The binder covers a largely helical surface of a bacterial DUF3791 domain-containing protein. This surface takes in the target's N-terminus and first helix, along with neighboring helices, and mixes aromatic and aliphatic side chains with polar and charged ones. The binder is a helical minibinder of 93 residues. All structures here are modeled, so every effect on binding is a prediction rather than a measurement.

Target sequence: MNKETFSFVIYMIHACANKWGKLPSEVYHLLSKADCIDKFLVLHFDVLHTQSTSYIVDDIKEYLEVRGVNL

Starting binder sequence: SEEEIEEEAEELLAGLSKKLRKAIKEVVKVARKLAKNYGVGPEEIFPLMKNGFSKEEKKEIEKAIDELIEEAEKEGVDPKIIIYIVYSLLMLQ

In silico complex, binder last:
């Protein structure tokens, strides 16, 4: 975790909350259930941060669903 | 509810060292200062961090974030909890 991934994760939590109509705590806990922050967002930062916000949010949803975490 | 979110974030914050709480509050303070300069609410800071801040403003917030991450690592505190606390504090004001 560094300053770039820190800011990216905060931004993506906000983006997910907006698109899914959920509270920040709800989004954080959903991501935590599947370890999405470390295993997806931070691990793949170099590829993900170059993509559109909407595309990344949809990727996060798919990541969660494959792991049994549904919105 | 917003009350439950505020309680959770405040409980997590209270369980941290004074040094770490100070570092968290510095990030929040800098972010709010920069948002005020742009006339936006706290939740609009995040798009600005990506696209909008001047080079010097970006250095200011990034320095505060780097110091926070360094302190969290020294104390063995999970940065993900720190992210949640910072985001929650920014959204509640």
């Amino acid at each position: 975790m560094n300053k770039e991934t820190f800011s990216f994760v905060i931004y993506m939590i906000h983006a997910c909350a907006n698109k899914w109509g959920k509270l920040p705590s709800e989004v954080y806990h959903l991501l935590s259930k599947a370890d999405c922050i470390d295993k997806f967002l931070v691990l793949h930062f170099d590829v993900l941060h170059t993509q559109s916000t909407s595309y990344i949010v949809d990727d996060i949803k798919e990541y969660l669903e494959v792991r049994g975490v549904n919105l | 509810s917003e009350e439950e979110i505020e309680e959770e974030a405040e409980e997590l914050l209270a369980g941290l060292s004074k040094k770490l709480r100070k570092a968290i509050k510095e990030v929040v303070k800098v972010a709010r200062k920069l948002a005020k300069n742009y006339g936006v609410g706290p939740e609009e800071i995040f798009p600005l961090m990506k696209n909008g801040f001047s080079k010097e403003e970006k250095k200011e917030i990034e320095k505060a974030i780097d110091e926070l991450i360094e302190e969290a690592e020294k104390e063995g505190v999970d940065p993900k909890i720190i992210i949640y606390i910072v985001y929650s504090l920014l959204m509640l004001q």

In the starting model, binder helices 4 and 5 surround target Phe6, and helix 5 also reaches target Pro24, Tyr28 and Asp38. Binder helix 3 lies along the target's first helix, from Ser7 to His14. Each trial is compared with the reference, meaning the best design so far, which is initially the starting binder.

Trial 1 changes isoleucine 69 to leucine, and the predicted effect on binding is stabilizing. Both side chains rest against target Met1, Asn2 and Phe6, so the contacts alone do not explain the gain. Leucine branches one carbon farther from the backbone, which may fit this spot better and generally suits a helix. Leu69 enters the reference.

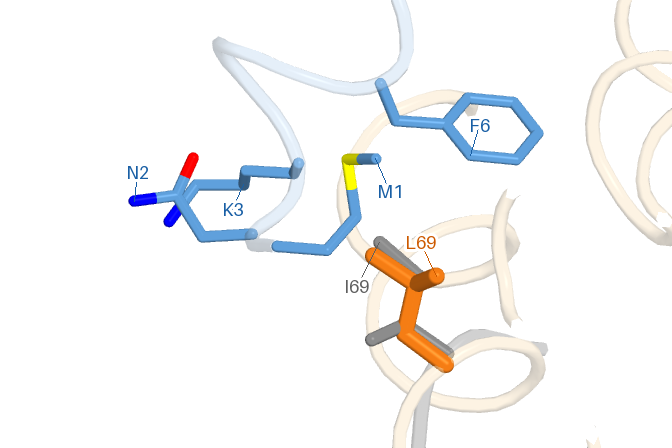
Isoleucine 69 to leucine, with the old side chain in gray, the new one in orange, and target Met1, Asn2, Lys3 and Phe6 in blue. Dashes in these pictures mark polar contacts in a single prediction; a bond that most other predictions lack is treated as absent in the text.

For the leucine 68 to histidine variant in trial 2, predicted affinity falls sharply relative to the reference. Binder Leu68 lies against target Phe6, whereas the histidine variant cannot be placed reliably on the target. Its rigid ring may fit poorly here, but there are no dependable contacts to confirm that. Leu68 stays.

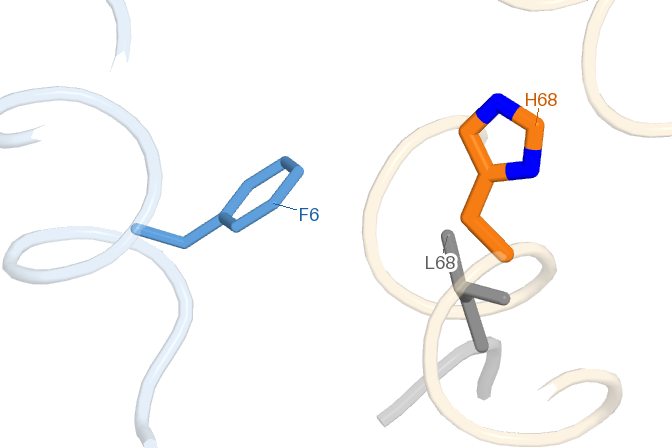
Leucine 68 to histidine, beside target Phe6.

In trial 3, the leucine 69 to methionine variant shows much poorer predicted binding. Methionine keeps the contact with target Phe6 but loses Met1 and Asn2. Both residues are hydrophobic, so the likely difference is shape, with branched leucine filling the space by the target's N-terminus better than a flexible, unbranched chain. The reference keeps Leu69.

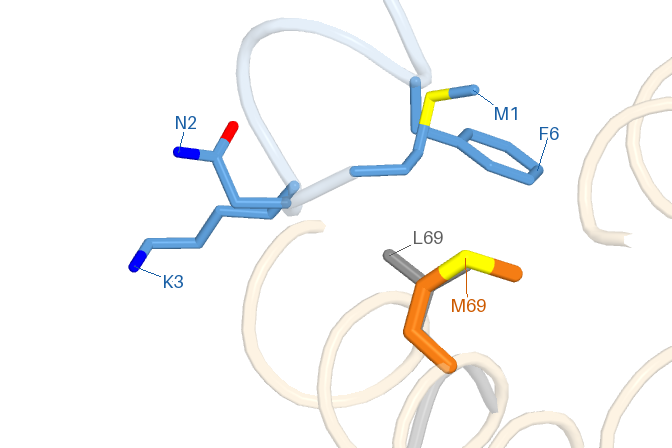
Leucine 69 to methionine, with target Met1, Asn2, Lys3 and Phe6.

Trial 4 changes serine 1 to isoleucine, and the computed verdict is neutral for binding. Serine only grazes target Leu23, while isoleucine packs against it, and binder Ile5 picks up target Pro24. Extra packing at a chain end, which is often mobile, may be worth little. The change is not kept.

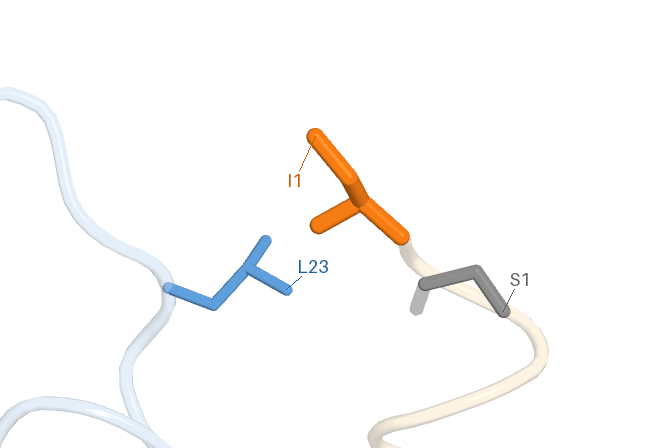
Serine 1 to isoleucine, next to target Leu23.

For the phenylalanine 46 to tyrosine variant in trial 5, predicted affinity rises. Phenylalanine sits on target Ile10 and Tyr11, whereas tyrosine lies against target Ser7, Phe8, Tyr11 and Phe45. Target His14 also gains a hydrogen bond from binder Glu43 and a contact with binder Glu44, although binder Glu8 loses its hydrogen bond to target His29. The gain plausibly comes from seating the ring among more of the target's aromatic residues. Tyr46 is carried forward.

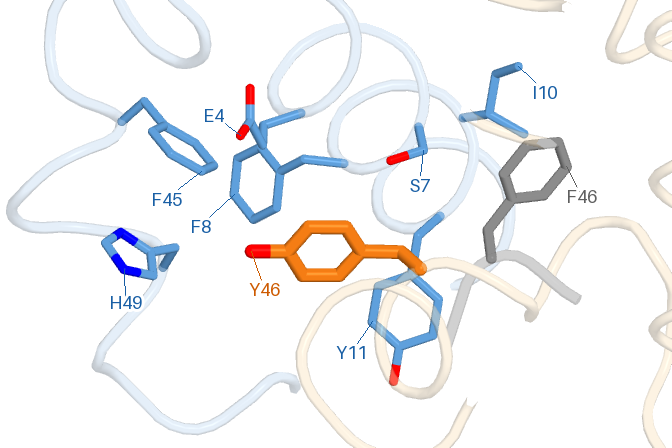
Phenylalanine 46 to tyrosine, among target residues including Ser7, Phe8, Ile10, Tyr11 and Phe45.

In trial 6, the isoleucine 82 to arginine variant shows far weaker predicted binding. Isoleucine presses on target Phe6, which arginine scarcely reaches, and contacts with target Ser7, His14 and Pro24 are lost elsewhere. A long, charged side chain probably disrupts the nonpolar lining around that ring and shifts the wider interface. Ile82 stays.

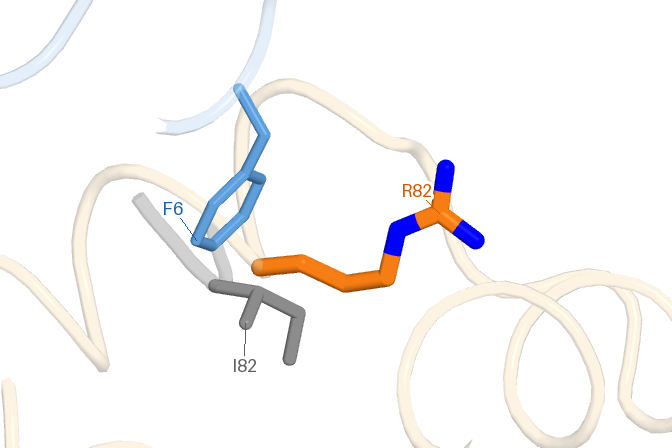
Isoleucine 82 to arginine, near target Phe6.

Trial 7 changes leucine 69 to tyrosine and tyrosine 84 to serine, a pair predicted to be strongly destabilizing for binding. In the reference, Leu69 meets target Met1, Asn2 and Phe6, and binder Tyr84 covers target Ser25 and Tyr28. The variant yields no trustworthy model of the complex. Crowding at 69 and lost packing at 84 are both plausible, but their effects cannot be separated. Neither change is kept.

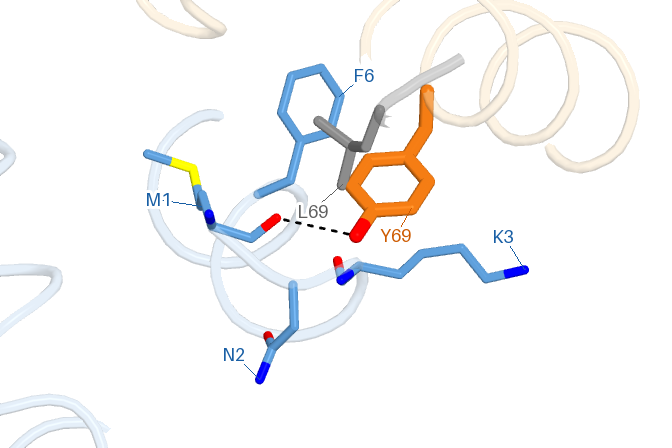
Leucine 69 to tyrosine, with target Met1, Asn2, Lys3 and Phe6.

For the methionine 91 to histidine variant in trial 8, predicted affinity stays about level. Methionine touches target His14 and Pro24, and histidine retains only Pro24. The hydrogen bond from binder Glu43 to target His14 also disappears, which suggests that these His14 contacts contribute little. Met91 remains in the reference.

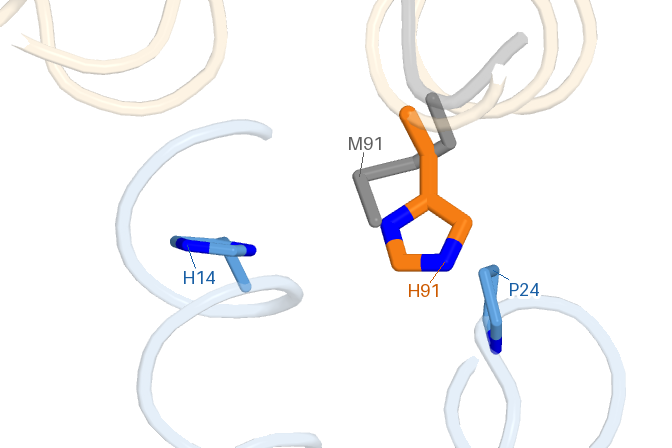
Methionine 91 to histidine, alongside target His14 and Pro24.

In trial 9, the variant combining lysine 80 to tryptophan and valine 86 to tyrosine shows much poorer predicted binding. Tryptophan adds packing against target Tyr28, Leu31, Ser32 and Asp35, but replaces lysine's salt bridge to target Asp38 with a hydrogen bond. Tyrosine meets target Phe6 and Ile10, as valine does, with far more bulk. The lost charge pair or crowding at 86 could each be responsible, and the broader contact does not compensate. Both changes are dropped.

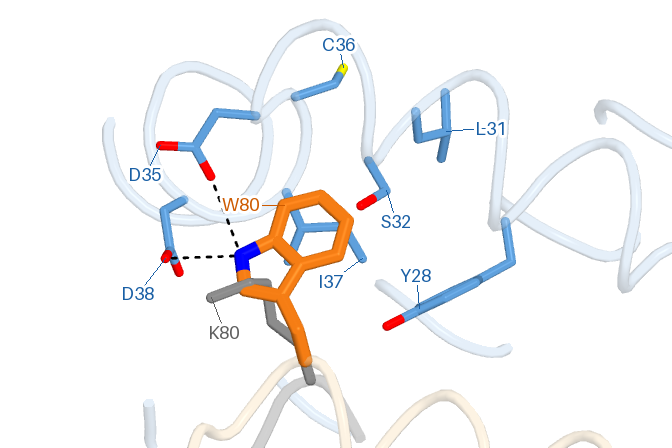
Lysine 80 to tryptophan, with target residues including Tyr28, Leu31, Ser32, Asp35, Ile37 and Asp38.

Trial 10 changes aspartate 66 to glutamine and serine 88 to leucine, and the computed verdict is stabilizing for binding. Glutamine gives up aspartate's salt bridge to target Lys3 and only brushes that residue. Leucine reaches target Pro24 from a position where serine has no consistent partner. New nonpolar packing may help, and both new residues favor helices more than the old ones, but neither can be credited alone. Gln66 and Leu88 both enter the reference.

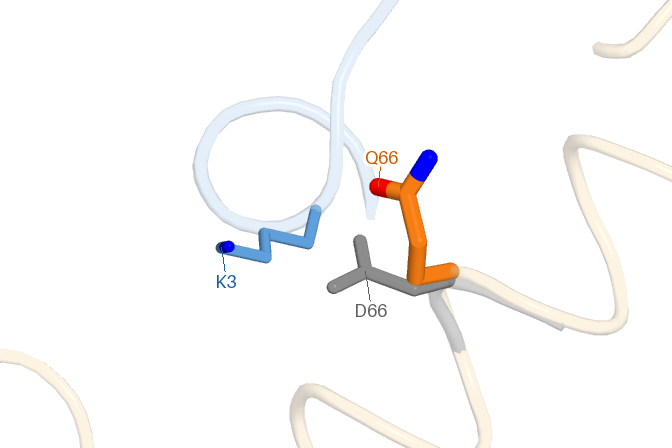
Aspartate 66 to glutamine, beside target Lys3.

For the tyrosine 87 to valine variant in trial 11, predicted affinity rises. Tyrosine contacts target Ile10, Ile13, His14 and Pro24 and hydrogen-bonds to His14, while valine keeps just Ile13 and Pro24. Binder Glu43 and Glu44 also lose interactions with target His14. In exchange, binder Ile83 gains target Ile10 and Tyr28, and binder Tyr84 forms a hydrogen bond to target His29. The smaller side chain may let helix 5 settle more closely onto the target. Val87 is carried forward.

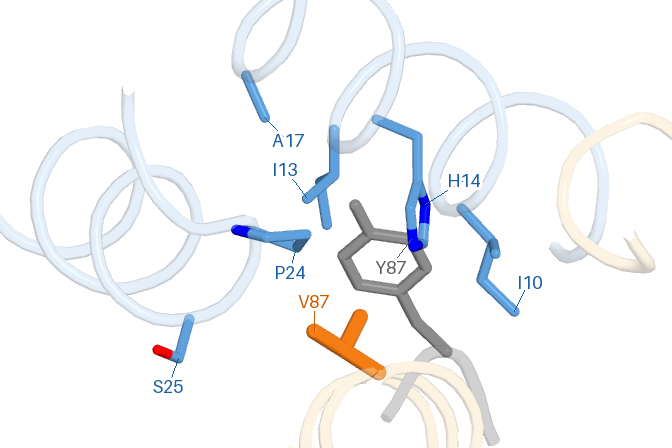
Tyrosine 87 to valine, among target residues including Ile10, Ile13, His14 and Pro24.

In trial 12, the variant combining lysine 80 to phenylalanine and methionine 91 to asparagine shows poorer predicted binding. Phenylalanine stays against target Ile37 and Asp38 and adds Met1, but cannot form the salt bridge. Methionine by now covers target Leu23, Pro24 and Ser25, whereas the shorter, polar asparagine only skims Pro24. Binder Ile83 also loses target Ile10. Either change could account for the decline, and neither is kept.

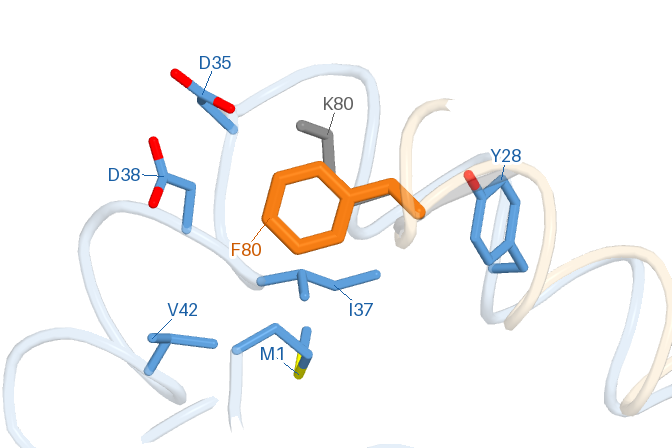
Lysine 80 to phenylalanine, with target residues including Met1, Tyr28, Ile37 and Asp38.

Trial 13 changes leucine 90 to histidine, and the predicted effect on binding is neutral. Both side chains make only glancing contact with target Ile10 and His14, and small shifts elsewhere bring no net benefit. The position appears peripheral enough to accept a polar ring. The reference keeps Leu90.

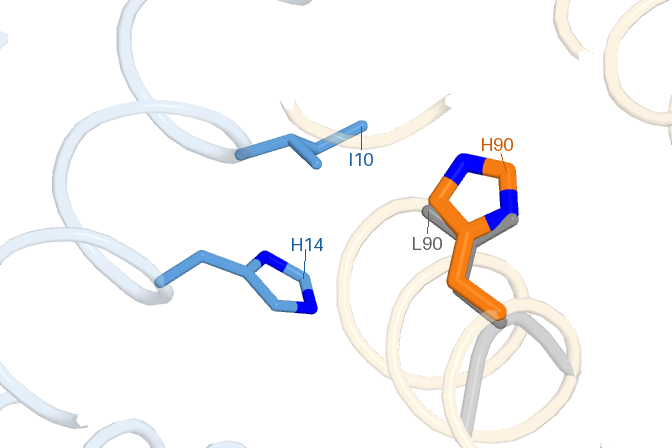
Leucine 90 to histidine, near target Ile10 and His14.

For the tyrosine 46 to isoleucine variant in trial 14, predicted affinity falls. Isoleucine gives up target Ser7, Phe8 and Phe45 and sits on Ile10 and Tyr11, while binder Lys50 loses a hydrogen bond to the backbone of target His49. Phenylalanine at 46 has the same partners as isoleucine and also trails tyrosine, supporting the inference that reaching target Phe8 and Phe45 matters. Tyr46 stays.

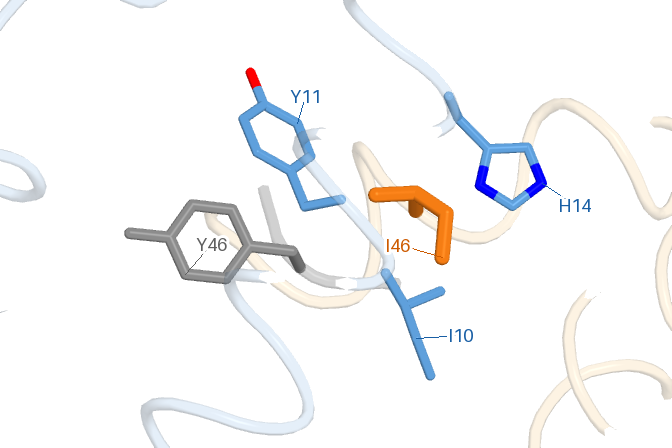
Tyrosine 46 to isoleucine, with the old binder laid onto the new pose beside target Ile10, Tyr11 and His14.

In trial 15, the leucine 68 to glutamate variant shows essentially unchanged predicted binding. In this reference leucine hardly meets target Phe6, while glutamate lies against it. Since a charge is tolerated, polarity alone is unlikely to explain the histidine result in trial 2. Ring shape or the different reference may matter, but the contacts do not settle it. Leu68 is retained.

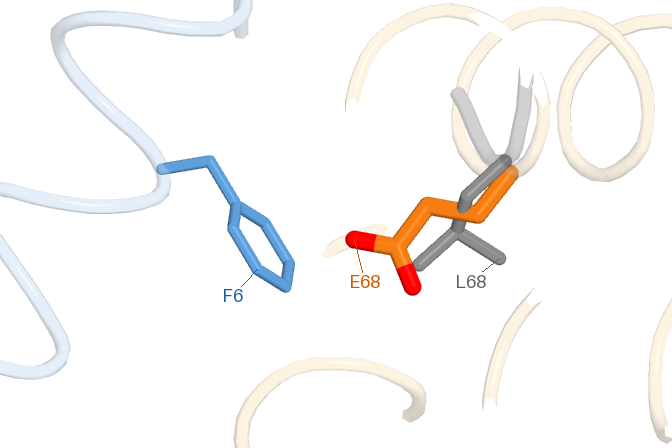
Leucine 68 to glutamate, beside target Phe6.

Trial 16 changes isoleucine 65 to methionine, with a computed verdict of neutral for binding. Both residues pack against target Lys3 and Phe6, while binder Leu69 trades target Met1 for Lys3. Position 65 seems more accepting of a flexible hydrophobic chain than position 69. Ile65 stays.

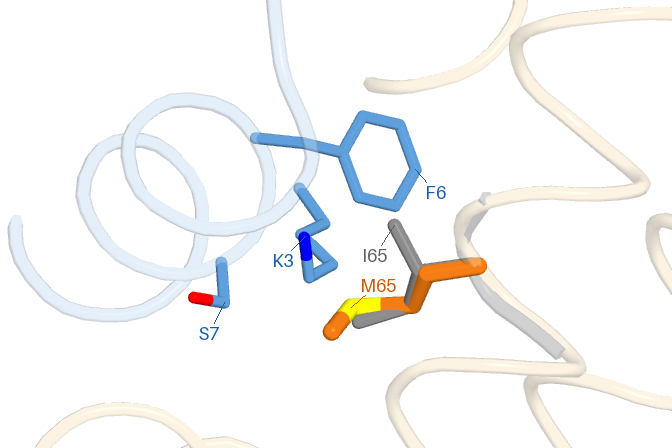
Isoleucine 65 to methionine, with target Lys3, Phe6 and Ser7.

The best design overall is the reference established in trial 11, and its predicted binding is far better than that of the starting binder. It carries isoleucine 69 to leucine, phenylalanine 46 to tyrosine, aspartate 66 to glutamine, serine 88 to leucine and tyrosine 87 to valine, and its interface is modeled with confidence.

Final binder sequence: SEEEIEEEAEELLAGLSKKLRKAIKEVVKVARKLAKNYGVGPEEIYPLMKNGFSKEEKKEIEKAIQELLEEAEKEGVDPKIIIYIVVLLLMLQ

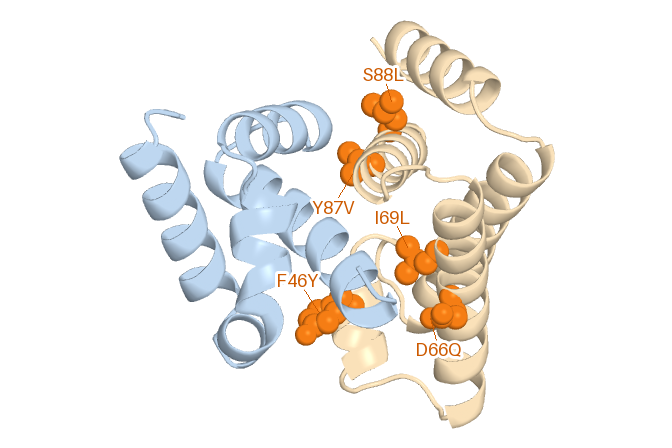
The whole final complex, with the target in pale blue, the binder in pale orange and the side chains that differ from the start as orange spheres.

Against this target, the predictions favor a closely fitted, nonpolar surround for target Phe6 and Met1, supplied by binder Ile65, Leu69, Pro79, Ile82 and Ile83. Leucine is the best residue tried at 69, while 65 also accepts methionine. At binder position 46 they favor tyrosine, which reaches target Phe8, Tyr11 and Phe45. At 87 they prefer compact valine against target Ile13 and Pro24, even at the cost of tyrosine's hydrogen bond.

Other preferences rest on paired changes and are less certain. The favored design keeps binder Lys80 paired with target Asp38, binder Tyr84 against target Tyr28 and His29, and a small hydrophobic residue at 86. Binder Gln66 and Leu88 help as a pair, although neither is a steady contact in the final model. Binder positions 1 and 90 tolerate the substitutions tried, as 91 does histidine and 68 does glutamate.

The predictions argue against arginine at 82, histidine at 68, methionine at 69 and isoleucine at 46. They also caution against adding bulk simply to touch more of the target, since fit appears to count for more than reach on this surface.